User: The target is a serine hydrolase domain-containing protein from Actinomycetes.

Target sequence: MDAINVLALHGYHGSAQILRRQLHPVAAALPATINLTYVDAPSLSRGDFGWWHEGFSGWERTRDWVIDLAARQHFHGVIGFSQGAALAGLLTAVQETAPDPGAEEAGRRLGFGFAVMIGGFTSDAPQHGQLFTRPLTTASLHVTGAADSIVPMRDSLRLADRFADPVVLRHGGGHVIPADREVVGRIVDFVSGQAASRLGASARSGGRGDA

Starting minibinder: SENEAIVEVLEKILDGEEPPKEALEKASKFAVKRIKAAIEAGLYDENSKKALEKIIKNPRKAIEFAAFAAVQEKDDKEFAELVKELLRKKGIYI

Co-folded model of the target and the binder:
């Protein structure tokens, strides 16, 4: 049975280690054939725990770094929390949108079949405007907390609106990766269903969207 | 309190204001104390420790890291809630 690799992207001032702890309930419930690969932002060696800073400073370096990583290891999906979820949204836009010929070819190397965005937000920055001119077709799960005071539900829903067929999962908590069994189970079900689709396993149970 | 000292200085930093020197030094001391405690508790791997050694030498970075890391972790709910309220007030995402 082939393994499914999912890139895991931490939040601002997070790390691979922190995200591993935060995602543990999800990771523990995933089938053994689905692996999460946790990475530190490339700026970590400079004492900086972020994918970008104010005004999306550093965004292009991060984008190119992830593209290079994906060229060395195929990732069937991506999961991100907070700034990492915003990064997942931007990367899915990069893989589907061609702002220029060189960027288009490089972006296609990302190859994500699905994206899970927990507490995510979209970008209205001018340098990202070309990325969001058409609905994104990558399968997406958007997890948002009703009590999230950092990234309000309305802002996560704006990110979801960038996608053609988003799945939205609401929970009663705040700015957290939910650990509640029901919510974790729904995240695991989405990832497992997308993993089965990506391996060419027939959708005989074809109701991945059957809620 | 130590938490309030950090949050007060962080607010000035986020507003683009220069914090009073004494307040900055005091808040930085508290922030470094939190970072070192987390390192001793085994919360960070070797690469993160190396990055944190650079961060603790920069008062503003130490204050930002301590505050934003508290929001990412649930170790100190009271501190995290103070920081979350500040971030909400400023419209800052993390």
């Amino acid at each position: 049975m082939d393994a499914i690799n999912v890139l895991a992207l931490h939040g601002y001032h997070g790390s691979a280690q922190i995200l591993r702890r935060q995602l543990h309930p999800v990771a523990a419930a995933l089938p053994a054939t689905i692996n999460l690969t946790y990475v530190d932002a490339p700026s970590l060696s400079r004492g900086d725990f972020g994918w970008w800073h104010e005004g999306f400073s550093g965004w292009e370096r991060t984008r190119d770094w992830v593209i290079d990583l994906a060229a060395r290891q195929h990732f069937h999906g991506v999961i991100g929390f907070s700034q990492g979820a915003a990064l997942a949204g931007l990367l899915t836009a990069v893989q589907e949108t061609a702002p220029d010929p060189g960027a288009e070819e490089a972006g296609r190397r990302l190859g994500f079949g699905f994206a899970v965005m927990i507490g995510g937000f979209t970008s209205d920055a001018p340098q990202h405007g070309q990325l969001f001119t058409r609905p994104l077709t990558t399968a997406s799960l958007h997890v948002t907390g009703a009590a999230d005071s950092i990234v309000p539900m309305r802002d996560s829903l704006r990110l979801a609106d960038r996608f053609a067929d988003p799945v939205v999962l609401r929970h009663g908590g705040g700015h957290v990766i939910p650990a509640d069994r029901e919510v974790v189970g729904r995240i695991v079900d989405f990832v497992s269903g997308q993993a089965a689709s990506r391996l060419g396993a027939s959708a005989r149970s074809g109701g991945r969207g059957d809620a | 309190s130590e938490n309030e000292a950090i949050v007060e200085v962080l607010e000035k930093i986020l507003d683009g204001e220069e914090p009073p020197k004494e307040a900055l030094e005091k808040a930085s001391k508290f922030a470094v104390k939190r970072i070192k405690a987390a390192i001793e508790a085994g919360l960070y791997d070797e690469n993160s420790k190396k990055a944190l050694e650079k961060i603790i030498k920069n008062p503003r970075k130490a204050i930002e890291f301590a505050a934003f890391a508290a929001v990412q972790e649930k170790d100190d709910k009271e501190f995290a809630e103070l920081v979350k309220e500040l971030l909400r007030k400023k419209g800052i995402y993390i």

Expert: All structures and binding outcomes here are predictions, with no measurements behind them.

User: Is mutating the binder with Tyr44Ala and Glu64Lys a gain or a loss for binding?

Expert: A predicted loss. The binder's loop residue Tyr44 only grazes target Gln17 and Ile18, and its Glu64, in helix 4, just reaches target His13. The variant has no reliable placement on the target. Such light contacts do not explain why, and neither mutation can be blamed alone. The starting design remains the current lead.

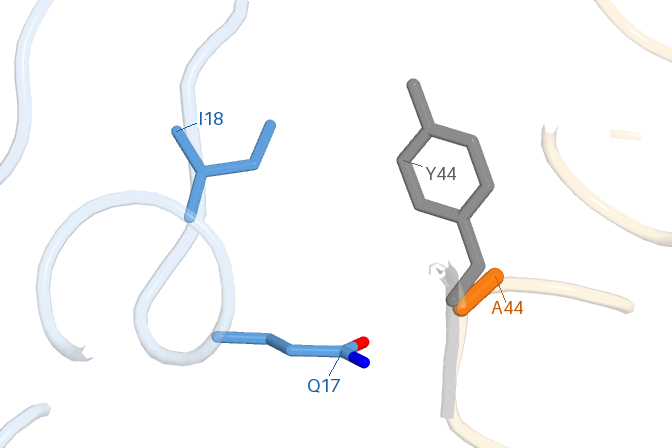
Tyr44Ala is overlaid on the earlier pose near target Gln17 and Ile18, with the old side chain gray, the new one orange and target residues blue. Here and below, any dashes link polar atoms that lie close in one sampled model; the description keeps to bonds found in a majority of the models.

User: How do Tyr44Gln and Ala69Thr alter the interaction?

Expert: The modelled interaction is diminished. Binder position 44 loses its aromatic ring, while Ala69, in helix 4 and marginally touching target His13, becomes a branched residue less suited to helices. The binding mode is again uncertain. Both steps remove Tyr44, hinting that it matters, though neither isolates it. Both mutations are dropped.

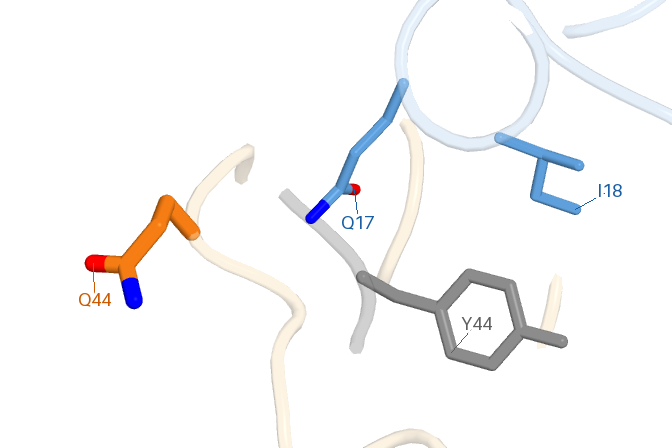
Tyr44Gln is overlaid on the earlier pose beside target Gln17 and Ile18.

User: Does Leu43Gln make this a better binder?

Expert: No, a worse one by prediction. The binder's loop residue Leu43 rests against target Arg21, and with glutamine there is no dependable pose. Leucine may suit the nonpolar stem of the arginine better than an amide does, and it stays.

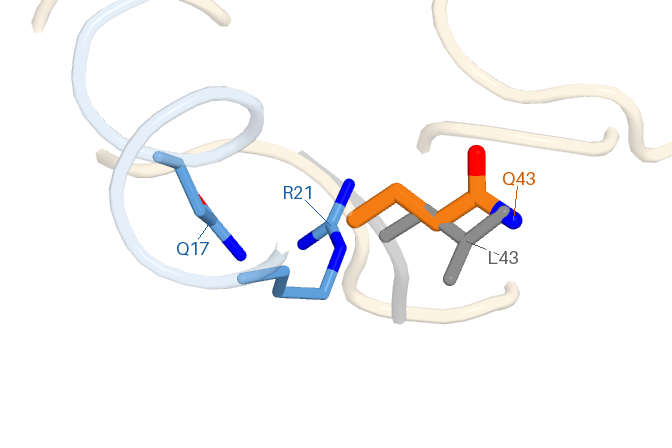
Leu43Gln is shown with target Gln17 and Arg21.

User: Would one expect Lys84Glu to bind less well than the current lead?

Expert: No, better binding is expected. Both side chains, in binder helix 5, lie against target Ile150. Elsewhere, binder Lys74 gains a hydrogen bond to the backbone of target His175. The charge reversal creates no salt bridge to the target, so the benefit may come indirectly from how the binder sits. This variant becomes the current lead.

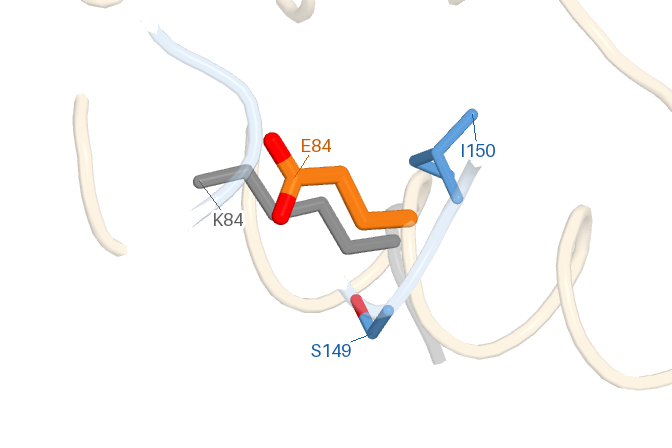
Lys84Glu is shown beside target Ser149 and Ile150.

User: Is Gln72Val a gain or a loss, in your view?

Expert: A loss, as modelled. Gln72, in binder helix 4, fits against Gly11, Tyr12 and Gly14 of a target loop and hydrogen-bonds to the Tyr12 backbone. Valine keeps the main-chain bond to target Gln22 and touches target Phe81, but gives up those loop contacts, probably because it is short and nonpolar. Binder Asp75 also loses its salt bridge to target Arg21, and binder Ile94 its backbone bond to target Tyr12. The current lead stands.

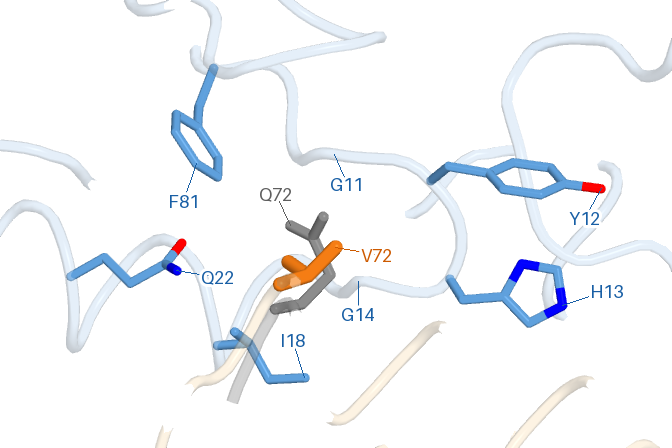
Gln72Val is shown among target Gly11 to Gly14, Ile18, Gln22 and Phe81.

User: State how Ser48Ala with Glu84Lys alters the interaction.

Expert: It is predicted to weaken. Ser48, in binder helix 3, brushes target Leu44 and Phe49, whereas alanine makes no consistent contact. The restored Lys84 still meets target Ile150, but binder Lys74 loses its bond to target His175 and its contact with target Val176. This mirrors the earlier benefit of Glu84, although Ser48Ala may contribute. Neither mutation is kept.

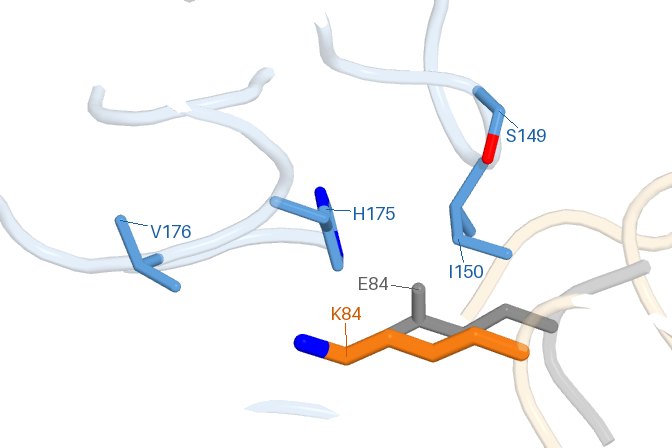
Glu84Lys is shown with target Ser149, Ile150, His175 and Val176.

User: Do Tyr93Ile and Ile94Asn make a better binder?

Expert: No, the prediction is a worse one. In the binder's tail, Tyr93 covers target Phe121, Ile150 and Val151 and hydrogen-bonds to target Asp155. Binder Ile94 leans on target Tyr12, and its backbone bonds to target Tyr12, Ser82 and Gln83.

The mutated tail sits differently: Ile93 meets target Ser149 and Ile150, while Asn94 touches target Pro152 and pairs backbones with Ser149. Binder Gln72 and Arg88 gain contacts with target Phe81 and Ser149, respectively, but binder Phe68 and Gln72 lose interactions with target Tyr12. The new arrangement apparently cannot repay these losses, so the original tail stays.

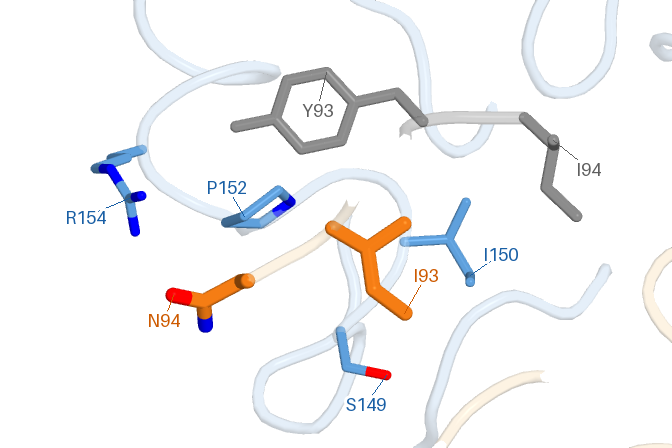
Tyr93Ile and Ile94Asn are shown near target Ser149, Ile150, Pro152 and Arg154, with the old binder overlaid on the new pose.

User: Would one anticipate weaker binding from Phe65Ala with Glu73Tyr?

Expert: Yes, far weaker binding is predicted. In binder helix 4, Phe65 nestles against target His13 and Phe49, and Glu73 against target Ile18. The variant cannot be placed with confidence. Shrinking a ring to a methyl group plausibly leaves a gap, but the bulky new tyrosine could also be responsible. Both mutations are discarded.

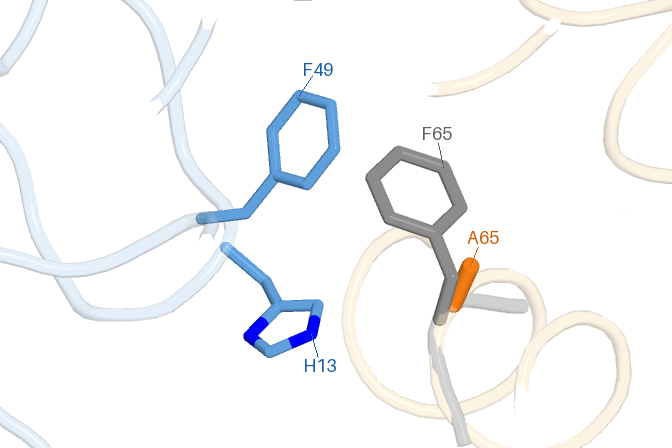
Phe65Ala is overlaid on the earlier pose next to target His13 and Phe49.

User: Is Ile94Met a gain or a loss for binding?

Expert: A predicted gain. At the binder's terminus, methionine preserves the backbone bonds to target Tyr12, Ser82 and Gln83 and the packing against Tyr12, and also reaches target Ile150. Its longer, unbranched chain seems to add hydrophobic contact without dislodging the tail. Met94 joins Glu84 in the current lead.

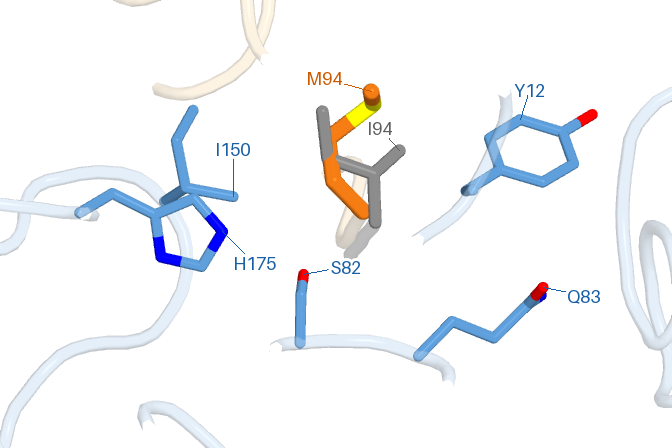
Ile94Met is shown among target Tyr12, Ser82, Gln83, Ile150 and His175.

User: How does Phe65Met alter the interaction?

Expert: The computed interaction is enhanced. Binder Met65 has the same target partners as phenylalanine, His13 and Phe49, so the contacts alone do not explain the gain. A flexible hydrophobic chain may fit against those rings more comfortably than another rigid ring. Met65 is carried forward.

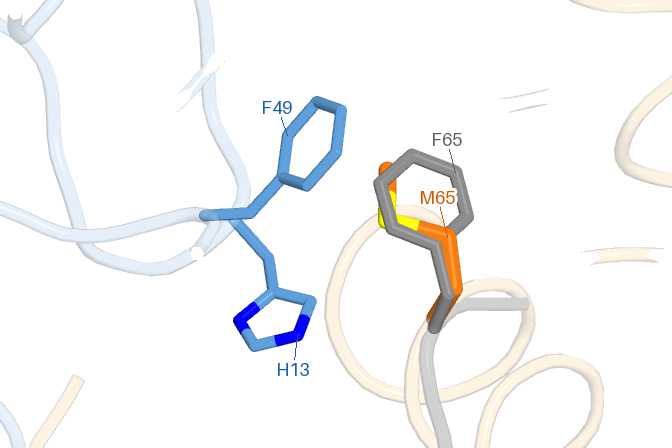
Phe65Met is shown against target His13 and Phe49.

User: Does Ala51Met improve the binder?

Expert: No, it is predicted to be much worse. Ala51, in binder helix 3, sits against target Ser45. Methionine contacts target Gly47 and Asp48 instead, and binder Ile55 loses touch with Gly47. The larger side chain probably crowds a close-fitting spot and displaces its neighbor. Alanine stays.

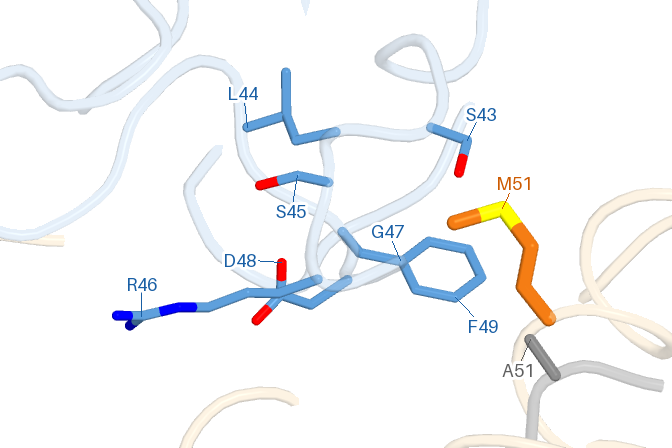
Ala51Met is shown along the target stretch from Ser43 to Phe49.

User: Would Glu84Asp be expected to bind less well than the current lead?

Expert: Yes, much weaker binding is expected. Binder Glu84 lies against target Ile150, whereas the aspartate variant has no trustworthy pose. Negative charge alone therefore seems insufficient. Glutamate's extra methylene may supply needed reach, and it is generally the better helix former. Glu84 is retained.

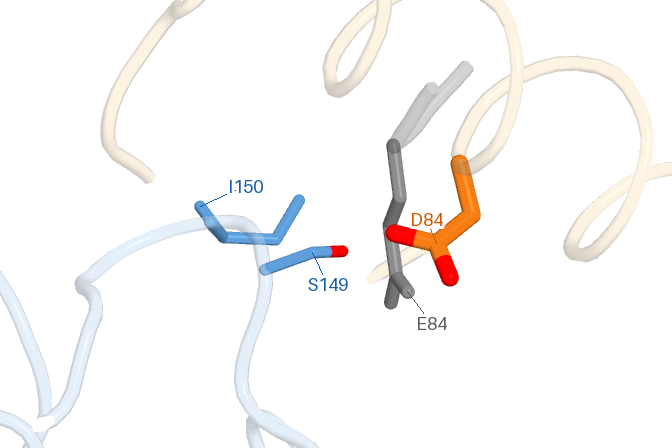
Glu84Asp is shown beside target Ser149 and Ile150.

User: Is Glu73Gln a gain or a loss?

Expert: Neither; the prediction is a wash. Both versions of this binder residue rest on target Ile18, suggesting that the contact does not need a charge. The current lead keeps Glu73.

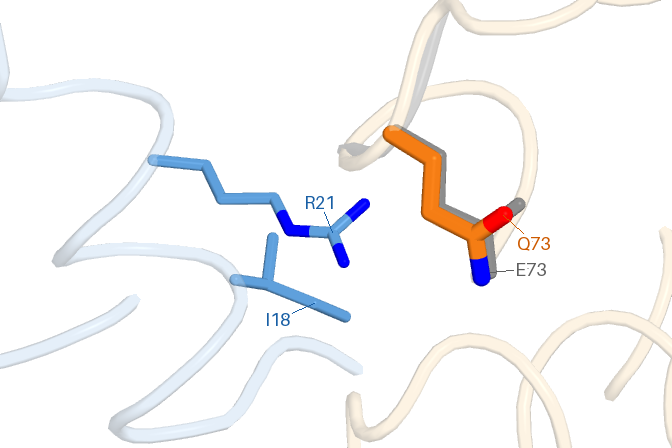
Glu73Gln is shown with target Ile18 and Arg21.

User: State how Gln72Ile alters the interaction.

Expert: It is diminished in the model. Isoleucine touches target Gly11 and Phe81 and keeps the main-chain bond to target Gln22, but loses the hydrogen bond to target Tyr12 and the packing against Tyr12 and Gly14. Target Arg21 trades its salt bridge with binder Asp75 for a bond to the backbone of binder Ala41. As with valine, a branched nonpolar group seems a poor partner for the target loop's backbone. The mutation is dropped.

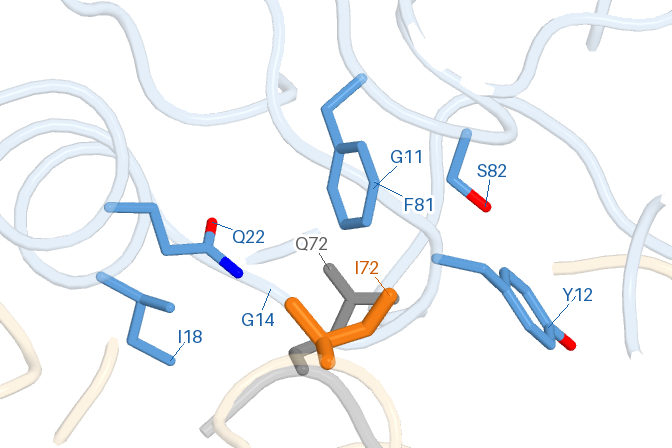
Gln72Ile is shown among target Gly11, Tyr12, Gly14, Ile18, Gln22, Phe81 and Ser82.

User: Do Ala69Gln and Gln72Glu make this a better binder?

Expert: Yes, they are predicted to. Binder Glu72 hydrogen-bonds to the backbone of target Gly11 in place of Tyr12, fits against target Gly11, His13, Gly14 and Phe81, and keeps the bond to target Gln22. Binder Gln69 only skims target His13 and Ile18. The contacts point toward Glu72, but the mutations are not tested separately.

Binder Tyr93 also shifts from target Phe121 and Val151 to Pro152. Target Arg21 again swaps binder Asp75 for Ala41, so losing that salt bridge is unlikely by itself to explain the valine and isoleucine results. Both mutations are kept.

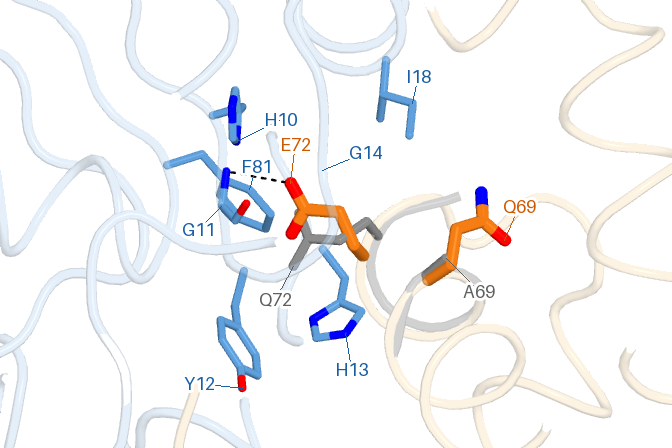
Gln72Glu and Ala69Gln are shown with target His10 to Gly14, Ile18 and Phe81.

User: Which design is best overall?

Expert: The one carrying Phe65Met, Ala69Gln, Gln72Glu, Lys84Glu and Ile94Met. It is predicted to bind far better than the start, with a confidently modelled interface.

Its sequence: SENEAIVEVLEKILDGEEPPKEALEKASKFAVKRIKAAIEAGLYDENSKKALEKIIKNPRKAIEMAAFQAVEEKDDKEFAELVEELLRKKGIYM

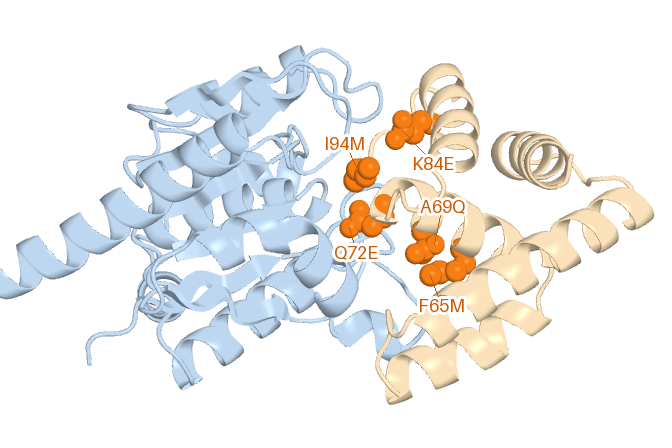
The whole final complex is shown with the target pale blue, the binder pale orange and side chains that differ from the start as orange spheres.

User: What does this target want from a binder?

Expert: The predictions favor a long polar side chain at binder position 72 that can hydrogen-bond to the backbone of the target's Gly11 to Gly14 loop, with Glu72 alongside Gln69 faring best. They favor methionine at binder position 65, against target His13 and Phe49, and glutamate at 84, against target Ile150. In the binder's tail they favor Tyr93 with Met94, although the methionine's earlier contacts are not evident in the final model.

Around these, the binder's Leu43 meets target Ile18 and Arg21, its Tyr44, Leu52 and Ile55 gather around target Phe49, and its Phe68 covers target Tyr12 and His13. Its Lys74 bonds to target His175, and its Leu87 and Arg88 lie along target Ile150 and Ser149.

On the binder, the predictions argue against bulk at 51, branched nonpolar residues at 72, aspartate or lysine at 84, and glutamine at 43. Paired mutations also warn, less conclusively, against removing Tyr44, shrinking residue 65 to alanine, or giving the tail Ile93 and Asn94. The charge at 73 appears dispensable.